# Side chains at the interface of a minibinder and a fig kinase

The target is a serine-threonine/tyrosine-protein kinase catalytic domain-containing protein from Ficus carica.

Target sequence: MKIYGVVVDIAEYGMGSKVSTEGDVFSFGILLLEIFTGKKPTDDDLDGLSLHQFVKMALPKKMTEIVDQHVLIEGEDEASRSGTTVRTRSDKVHECLISILTMGLKCSSELPRERMKINDALKDLHKVKNCFSNMQGATA

Starting minibinder: MSEEEEEEREREFEKLSEDFGEEVEKVAEVNEELAEVLEAIFDFLMFFLFGSGASVPKMRRIFDKMIRFLKSAAKAQ

Computed backbone of the complex, before any changes:
């Protein structure tokens, strides 16, 4: 409430409903999709597709087409320009982004029985964070 | 971008990071694993957004969404 100093956010946030564990997982999945695509579930979706469907149809091959430009580091991720035998930083970033978006899909599955549990999502996210840290190579 | 504008952008990023950290602490009091996940997402996202030159309004919008989710998660516990 006081964090924003804005009463409107509190009213919007406190729509009077308590979020269950299953609702938390679903909302978390949708949040991941919103963050990494930059799209709202009802905003710039592709002509009536849900955000879930929009992402599901694009992964994994078209991931770069749906990821928010500000999230995707593309500059010279053509490091493949040399065709090196070692995985490039760009390939690692793409792998991590696909993993996060896939987790978001699993958490936001339309079928409740197919939804990933929050603890399983935590394990996958830790793997993604470790993957990204190794990619930066700063620890060497 | 001018030097003053870049310094202000960095200052806004630091403020957003501090605000996020405070909300994460509240979540950690009731669900430490969820707090760790959200912190990891924040770090990951901030690496991309700040490094790619994302505008302050864009970063603020994303932070607001994450803070809203943190508040919901904290109440659900």
């Amino acid at each position: 409430m006081k964090i924003y100093g804005v009463v409107v956010d509190i009213a919007e946030y406190g729509m009077g409903s308590k979020v269950s564990t299953e609702g938390d997982v679903f909302s978390f999945g949708i949040l991941l999709l919103e963050i990494f695509t930059g799209k709202k579930p009802t905003d710039d979706d592709l002509d009536g597709l849900s955000l879930h469907q929009f992402v599901k149809m694009a992964l994994p091959k078209k991931m770069t087409e749906i990821v928010d430009q500000h999230v995707l580091i593309e500059g010279e991720d053509e490091a493949s320009r040399s065709g090196t035998t070692v995985r490039t930083r760009s390939d690692k970033v793409h792998e991590c982004l696909i993993s996060i978006l896939t987790m978001g899909l699993k958490c936001s599955s339309e079928l409740p029985r197919e939804r990933m549990k929050i603890n399983d999502a935590l394990k996958d996210l830790h793997k993604v964070k470790n993957c990204f840290s190794n990619m930066q190579g700063a620890t060497a | 971008m001018s030097e003053e504008e870049e310094e202000e952008r960095e200052r806004e990023f630091e403020k957003l990071s501090e605000d996020f950290g405070e909300e994460v602490e509240k979540v950690a009091e009731v669900n430490e694993e969820l707090a760790e996940v959200l912190e990891a997402i924040f770090d990951f996202l901030m690496f991309f957004l700040f490094g790619s030159g994302a505008s302050v309004p864009k970063m603020r919008r994303i932070f607001d969404k994450m803070i809203r989710f943190l508040k919901s998660a904290a109440k659900a516990q």

Every structure and outcome here is a computer prediction, with nothing measured in a lab.

1. What does I41->L + L45->F + L49->F do on the binder's second helix? I41 rests on target F28, L32, F36 and L125, L45 on target I35 and F36, and L49 on target H70. Result: the modelled interaction is about unchanged, and the starting design remains the incumbent. The binder shifts, L41 loses target F36, F45 finds no steady partner, and F49 meets target V71. Contacts gained elsewhere may offset the losses.

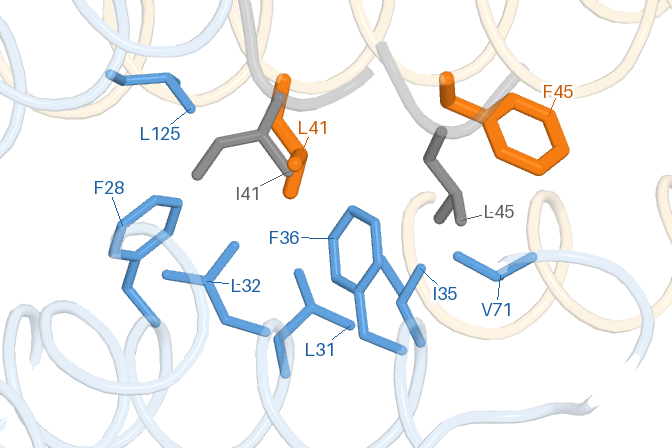
I41->L and L45->F near target F28, I35 and F36, with old side chains gray, new ones orange and target residues blue. Only one of the repeated predictions is pictured each time, with dashes for its possible hydrogen bonds; the text follows the consensus of the predictions, so the two can differ.

2. How do two phenylalanines, L38->F + L70->F, fare? Binder L38 touches target F28, while L70 has no stable contact. Result: the calculation has no real preference. In a shifted pose, F70 reaches target L125 but F38 loses its partner, apparently an even trade.

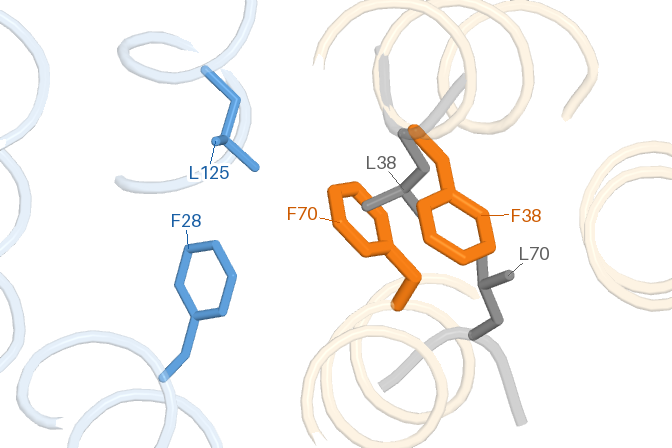
L70->F and L38->F with target F28 and L125, the old binder overlaid on the new pose.

3. What happens with K26->Y + E33->T + L34->N + E36->R? Binder K26 has no lasting contact, and the other three only graze the target around I118, N119, L122 and H126. Result: the design is disfavored by the calculation. No reliable pose emerges, so contacts cannot explain why.

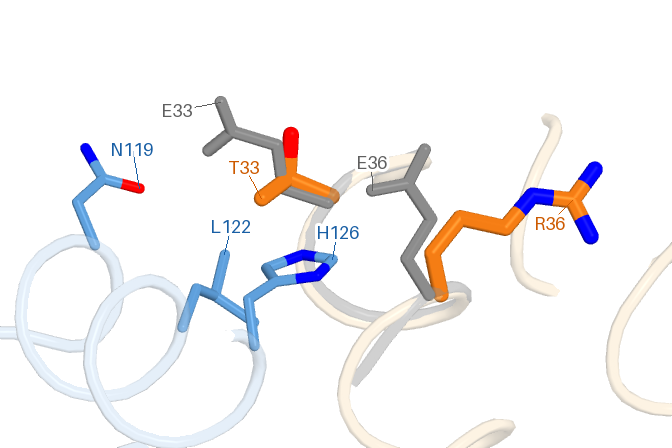
E33->T and E36->R by target N119, L122 and H126, overlaid on the earlier pose.

4. What about I41->V + F47->Q + R68->F? Binder I41 sits in the hydrophobic patch around target F28, F47 leans on target F132, and R68 is unengaged. Result: the modelled interaction holds roughly level. The pose shifts, V41 keeps target F28, L32 and L125, Q47 only brushes F132, and F68 finds target I3. Position 41 seems to tolerate a smaller aliphatic side chain.

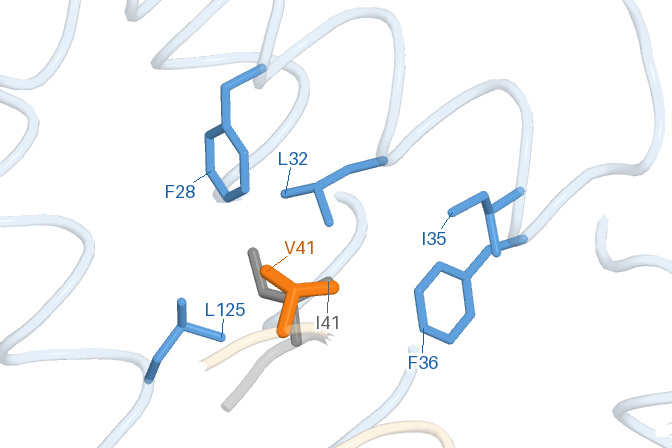
I41->V among target F28, L32, F36 and L125.

5. Where does I41->L + A54->R + I62->V lead? Besides I41 in its patch, this changes the binder's loop residue A54, against target H70, and I62, which skims target I35. Result: the modelled interaction gets much stronger, and this design becomes the incumbent. R54 hydrogen-bonds to the target backbone at H70 and V71, V62 settles on target I35, and L41 loses target F36. As the pose shifts, binder E33 gains a hydrogen bond to target N119. Arginine's long reach and hydrogen-bond donors plausibly suit the target loop, though no substitution is tested alone.

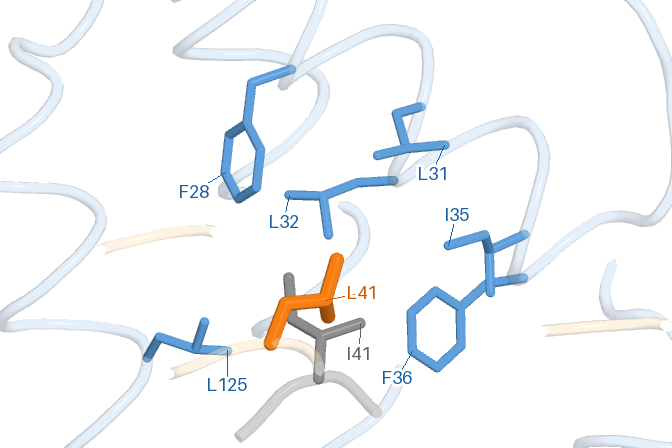
I41->L among target F28, L32, F36 and L125.

6. What is the effect of N31->D + E33->F + L38->F? Binder N31 and E33 hydrogen-bond to target D24 and N119 respectively, and L38 lies against target F28. Result: the calculation strongly disfavors the design. The binder moves and both bonds vanish. D31 merely grazes target S17, K18 and V19, F33 contacts target S17, N119 and L122, and F38 touches target F28 and L31. Aspartate may be repelled by target D24, and phenylalanine cannot replace glutamate's hydrogen bond.

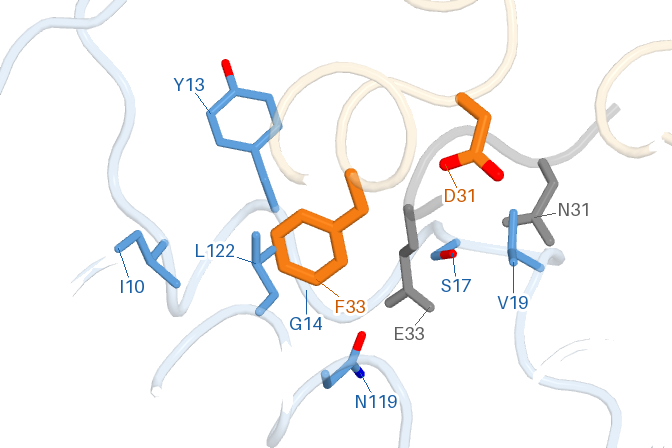
E33->F and N31->D near target S17, V19, N119 and L122.

7. How does S52->M + M59->I play out? Binder S52 is just within reach of target E74, and M59 has no steady partner. Result: the modelled interaction gets stronger, making this the incumbent. M52 lies against target L72, while I59 stays unengaged. Methionine's flexible, nonpolar chain probably adds useful packing, although an indirect effect of I59 remains possible.

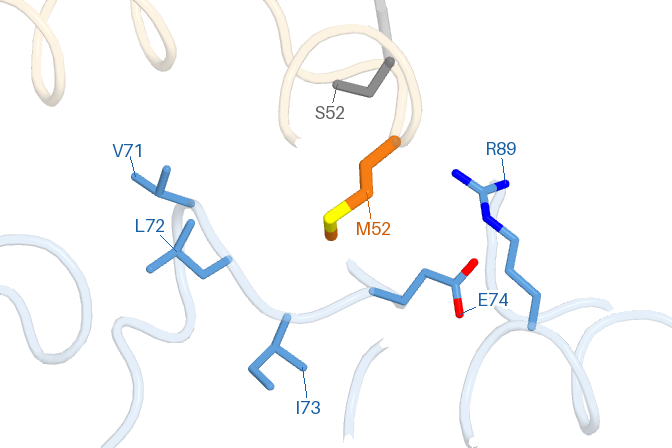
S52->M beside target L72, I73 and E74.

8. What comes of P57->S + K58->V + A76->S on the third helix? Only binder K58 engages the target, through a hydrogen bond to the backbone of H70. Result: the design is neither favored nor disfavored. V58 still touches target H70, S57 contacts nothing consistently, and S76 brushes target K2. Nonpolar contact may be standing in for the lost bond.

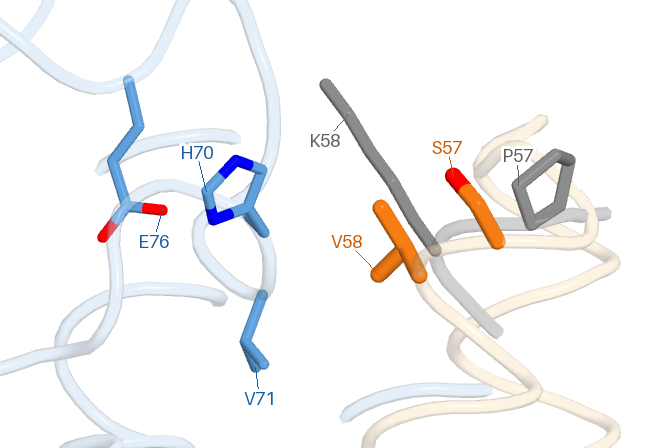
K58->V and P57->S near target H70, V71 and E76.

9. How does the interface respond to L34->I + F44->H + K65->E + S72->Y? Binder L34 touches target D24 and I118, F44 nestles against target I100, V128 and K129, K65 meets target I35, and S72 is free. Result: the modelled interaction gets much weaker. The binder docks differently, with H44 hydrogen-bonding to target S133 and Q136, I34 on target L122, E65 on target F28 and L31, and Y72 on target V19. Histidine may be too polar for the original site, though all four substitutions are suspects.

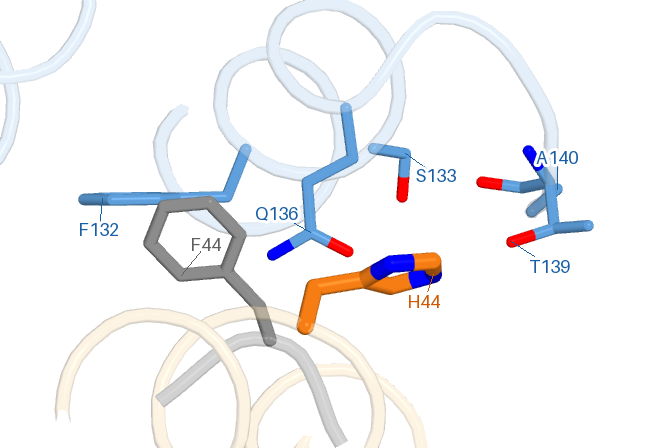
F44->H with target F132, S133 and Q136, the old binder overlaid on the new pose.

10. What does G51->A + K58->E + A73->V + A74->V bring? Binder G51 skims target R89, K58 bonds to the backbone of target H70, and neither alanine holds a contact. Result: the calculation favors this design, which takes over as the incumbent. A51 touches target F132 and Q136 and makes a backbone hydrogen bond to target R89. E58 packs against target H70 and hydrogen-bonds to it, while both valines remain unengaged. Alanine may steady the helix as well as add packing, but its share cannot be separated from the rest.

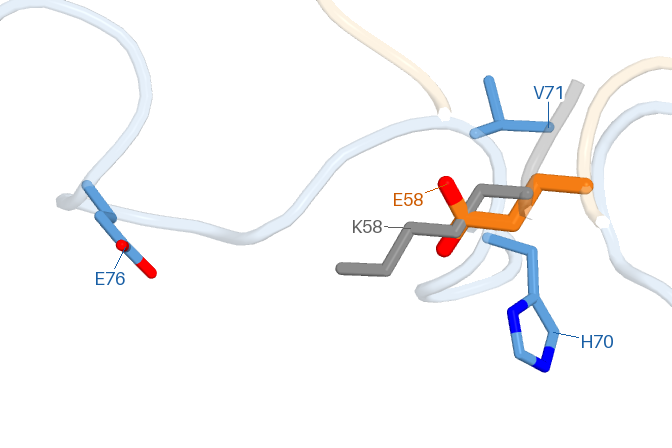
K58->E near target H70, V71 and E76.

11. What follows from E36->Q + F44->Y + F69->M? Binder E36 touches target L122, F44 sits among target F36, I100, V128 and K129, and F69 covers target Y4, S27 and L31. Result: the design is heavily disfavored. Its pose is too uncertain to assign contacts. Burying tyrosine's hydroxyl or giving up the ring at 69 could be costly, but both are conjecture.

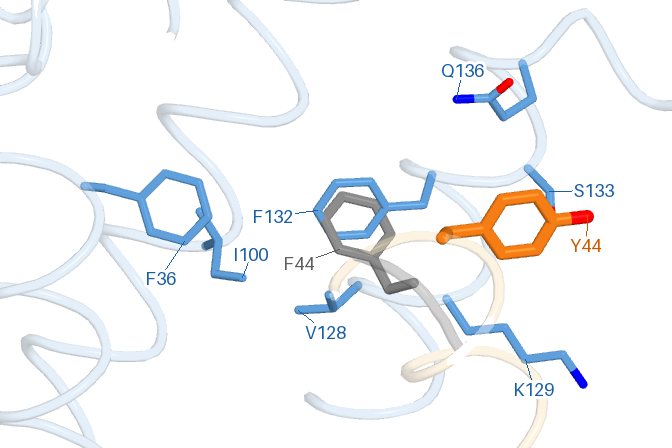
F44->Y with target F36, I100, V128 and K129.

12. What does A40->V + F47->E change? Binder A40 touches target L125, and F47 spans target K129, F132, S133 and Q136. Result: little changes in the modelled interaction. V40 adds target L122 and H126, while E47 keeps F132 and hydrogen-bonds to S133. This partly polar surface seems to accept glutamate in place of a ring.

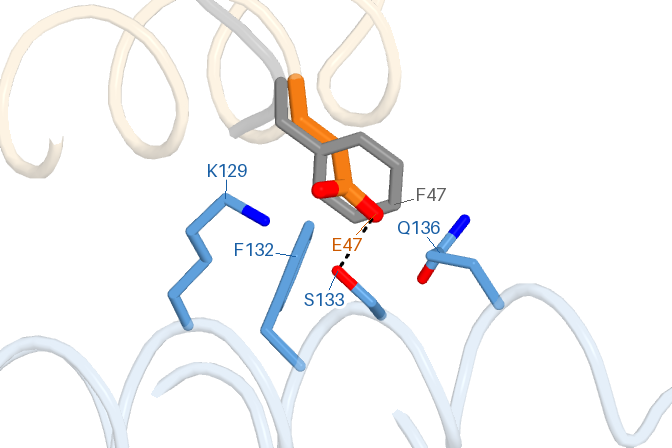
F47->E beside target K129, F132, S133 and Q136.

13. And V37->A + F47->E + A76->S? Binder V37 contacts target F28, I118, A121 and L122, F47 lies along the helix bearing target F132, and A76 is free. Result: the calculation rates it on a par with the incumbent. A37 retains only target F28 and I118, and S76 grazes target V19. E47 again bonds to target S133 and adds a salt bridge to K129, perhaps balancing the lost packing.

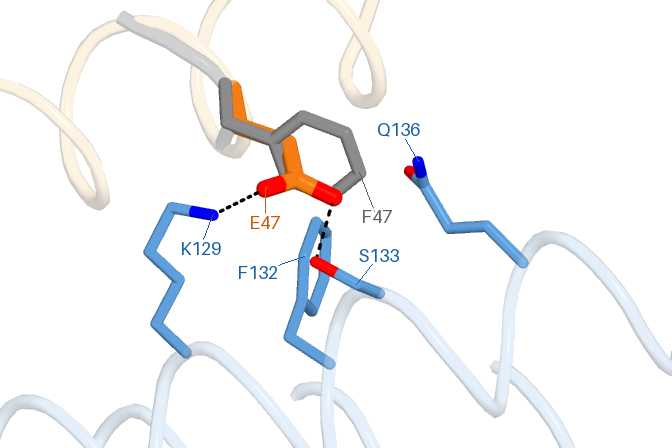
F47->E with target K129, F132, S133 and Q136.

14. How does A40->F + F44->W + E58->Q compare? Binder A40 rests on target L125, F44 occupies the site by target I100, and E58 bonds to target H70. Result: the modelled interaction gets weaker. F40 spreads over target L122, L125, H126 and K129, but W44 loses I100, and Q58 hardly reaches H70. Tryptophan may be too bulky to sit as phenylalanine does, and the loosened H70 contact could also contribute.

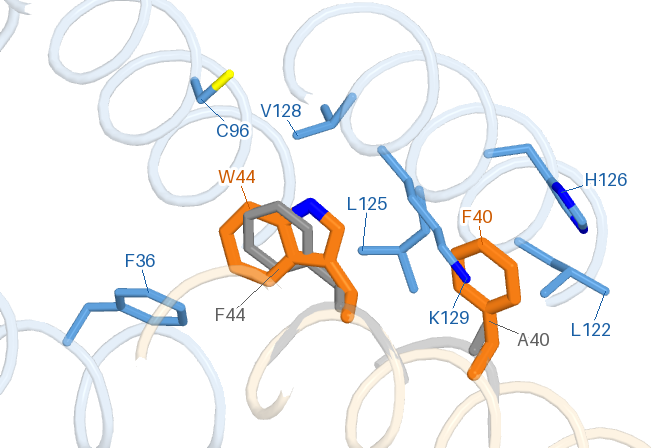
F44->W and A40->F near target F36, L125, V128 and K129.

15. What happens under L45->H + F47->L + L49->F + A51->L? Binder L45 touches target I35 and F36, L49 touches target V71, and F47 and A51 share target F132 and Q136, with A51 also bonded to R89. Result: the calculation disfavors this by a wide margin. H45 has no stable contact, L47 loses target Q136, F49 keeps V71, and L51 retains only Q136. Since F45 also lost contact in design 1 without penalty, histidine's polarity or the missing R89 bond seems a likelier cause.

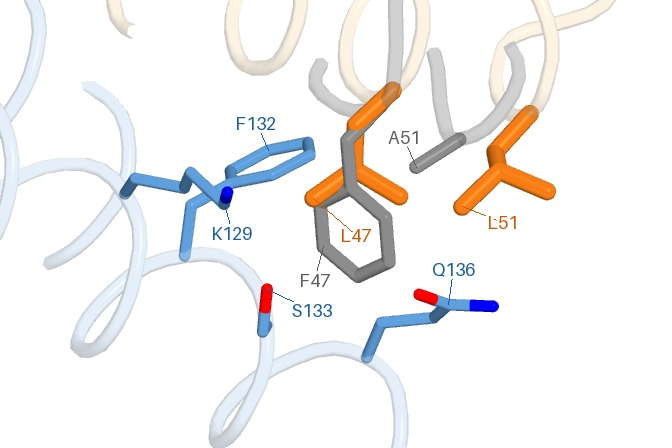
F47->L and A51->L by target K129, F132, S133 and Q136.

16. What does N31->I + F47->Q + F69->L do? Binder N31 bonds to target D24, F47 lies over target F132 and its neighbors, and F69 covers target Y4, S27 and L31. Result: the modelled interaction gets far weaker. The pose slides, leaving I31 on target M15, Q47 just grazing target F132 and Q136, and L69 on target L31 and E34. Design 4 tolerated Q47, so suspicion falls more on the lost D24 bond and the missing ring at 69.

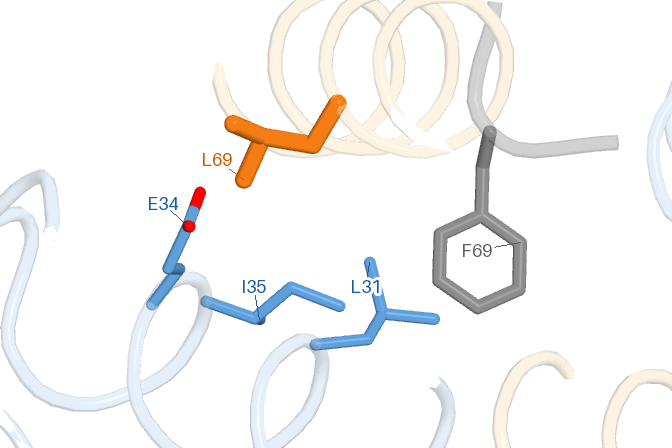
F69->L with target L31, E34 and I35, the old binder overlaid on the new pose.

The best design overall is design 10, which also carries the substitutions of designs 5 and 7. Its modelled interaction is much stronger than the starting one, and its interface is confidently predicted.

Final minibinder: MSEEEEEEREREFEKLSEDFGEEVEKVAEVNEELAEVLEALFDFLMFFLFAMGRSVPEIRRVFDKMIRFLKSVVKAQ

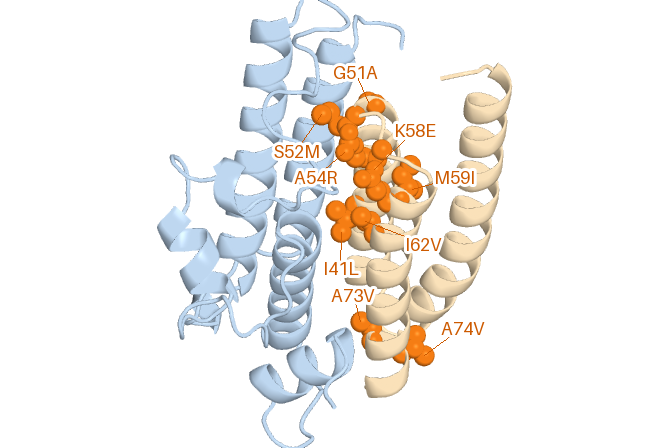
The final complex, with the target pale blue, the binder pale orange and side chains that differ from the start as orange spheres.

The predictions favor a hydrophobic face on the binder's second helix. Aliphatic V37, L38, L41 and L45 cover the patch formed by target F28, L32, I35, F36 and L125, while F44 and F48 reach toward target I100, V128, V93 and F132. On the third helix, V62 meets target I35 and F69 covers target Y4, S27 and L31.

Around this core, the calculation favors designs with hydrogen-bonding side chains: N31 to target D24, E33 to target N119, and E58 to target H70. It also favors those with a small A51 by target R89, a flexible nonpolar M52, and a long R54 along the target loop at V71 and I73. Binder position 47 appears more forgiving, taking phenylalanine or glutamate.

Every design that replaces binder N31, E33, F44 or F69 is disfavored, as is the one with histidine at 45 and leucine at 51. These substitutions always come in combination, so individual blame is uncertain, but the predictions favor keeping those hydrogen bonds and rings and keeping polar groups out of the hydrophobic core.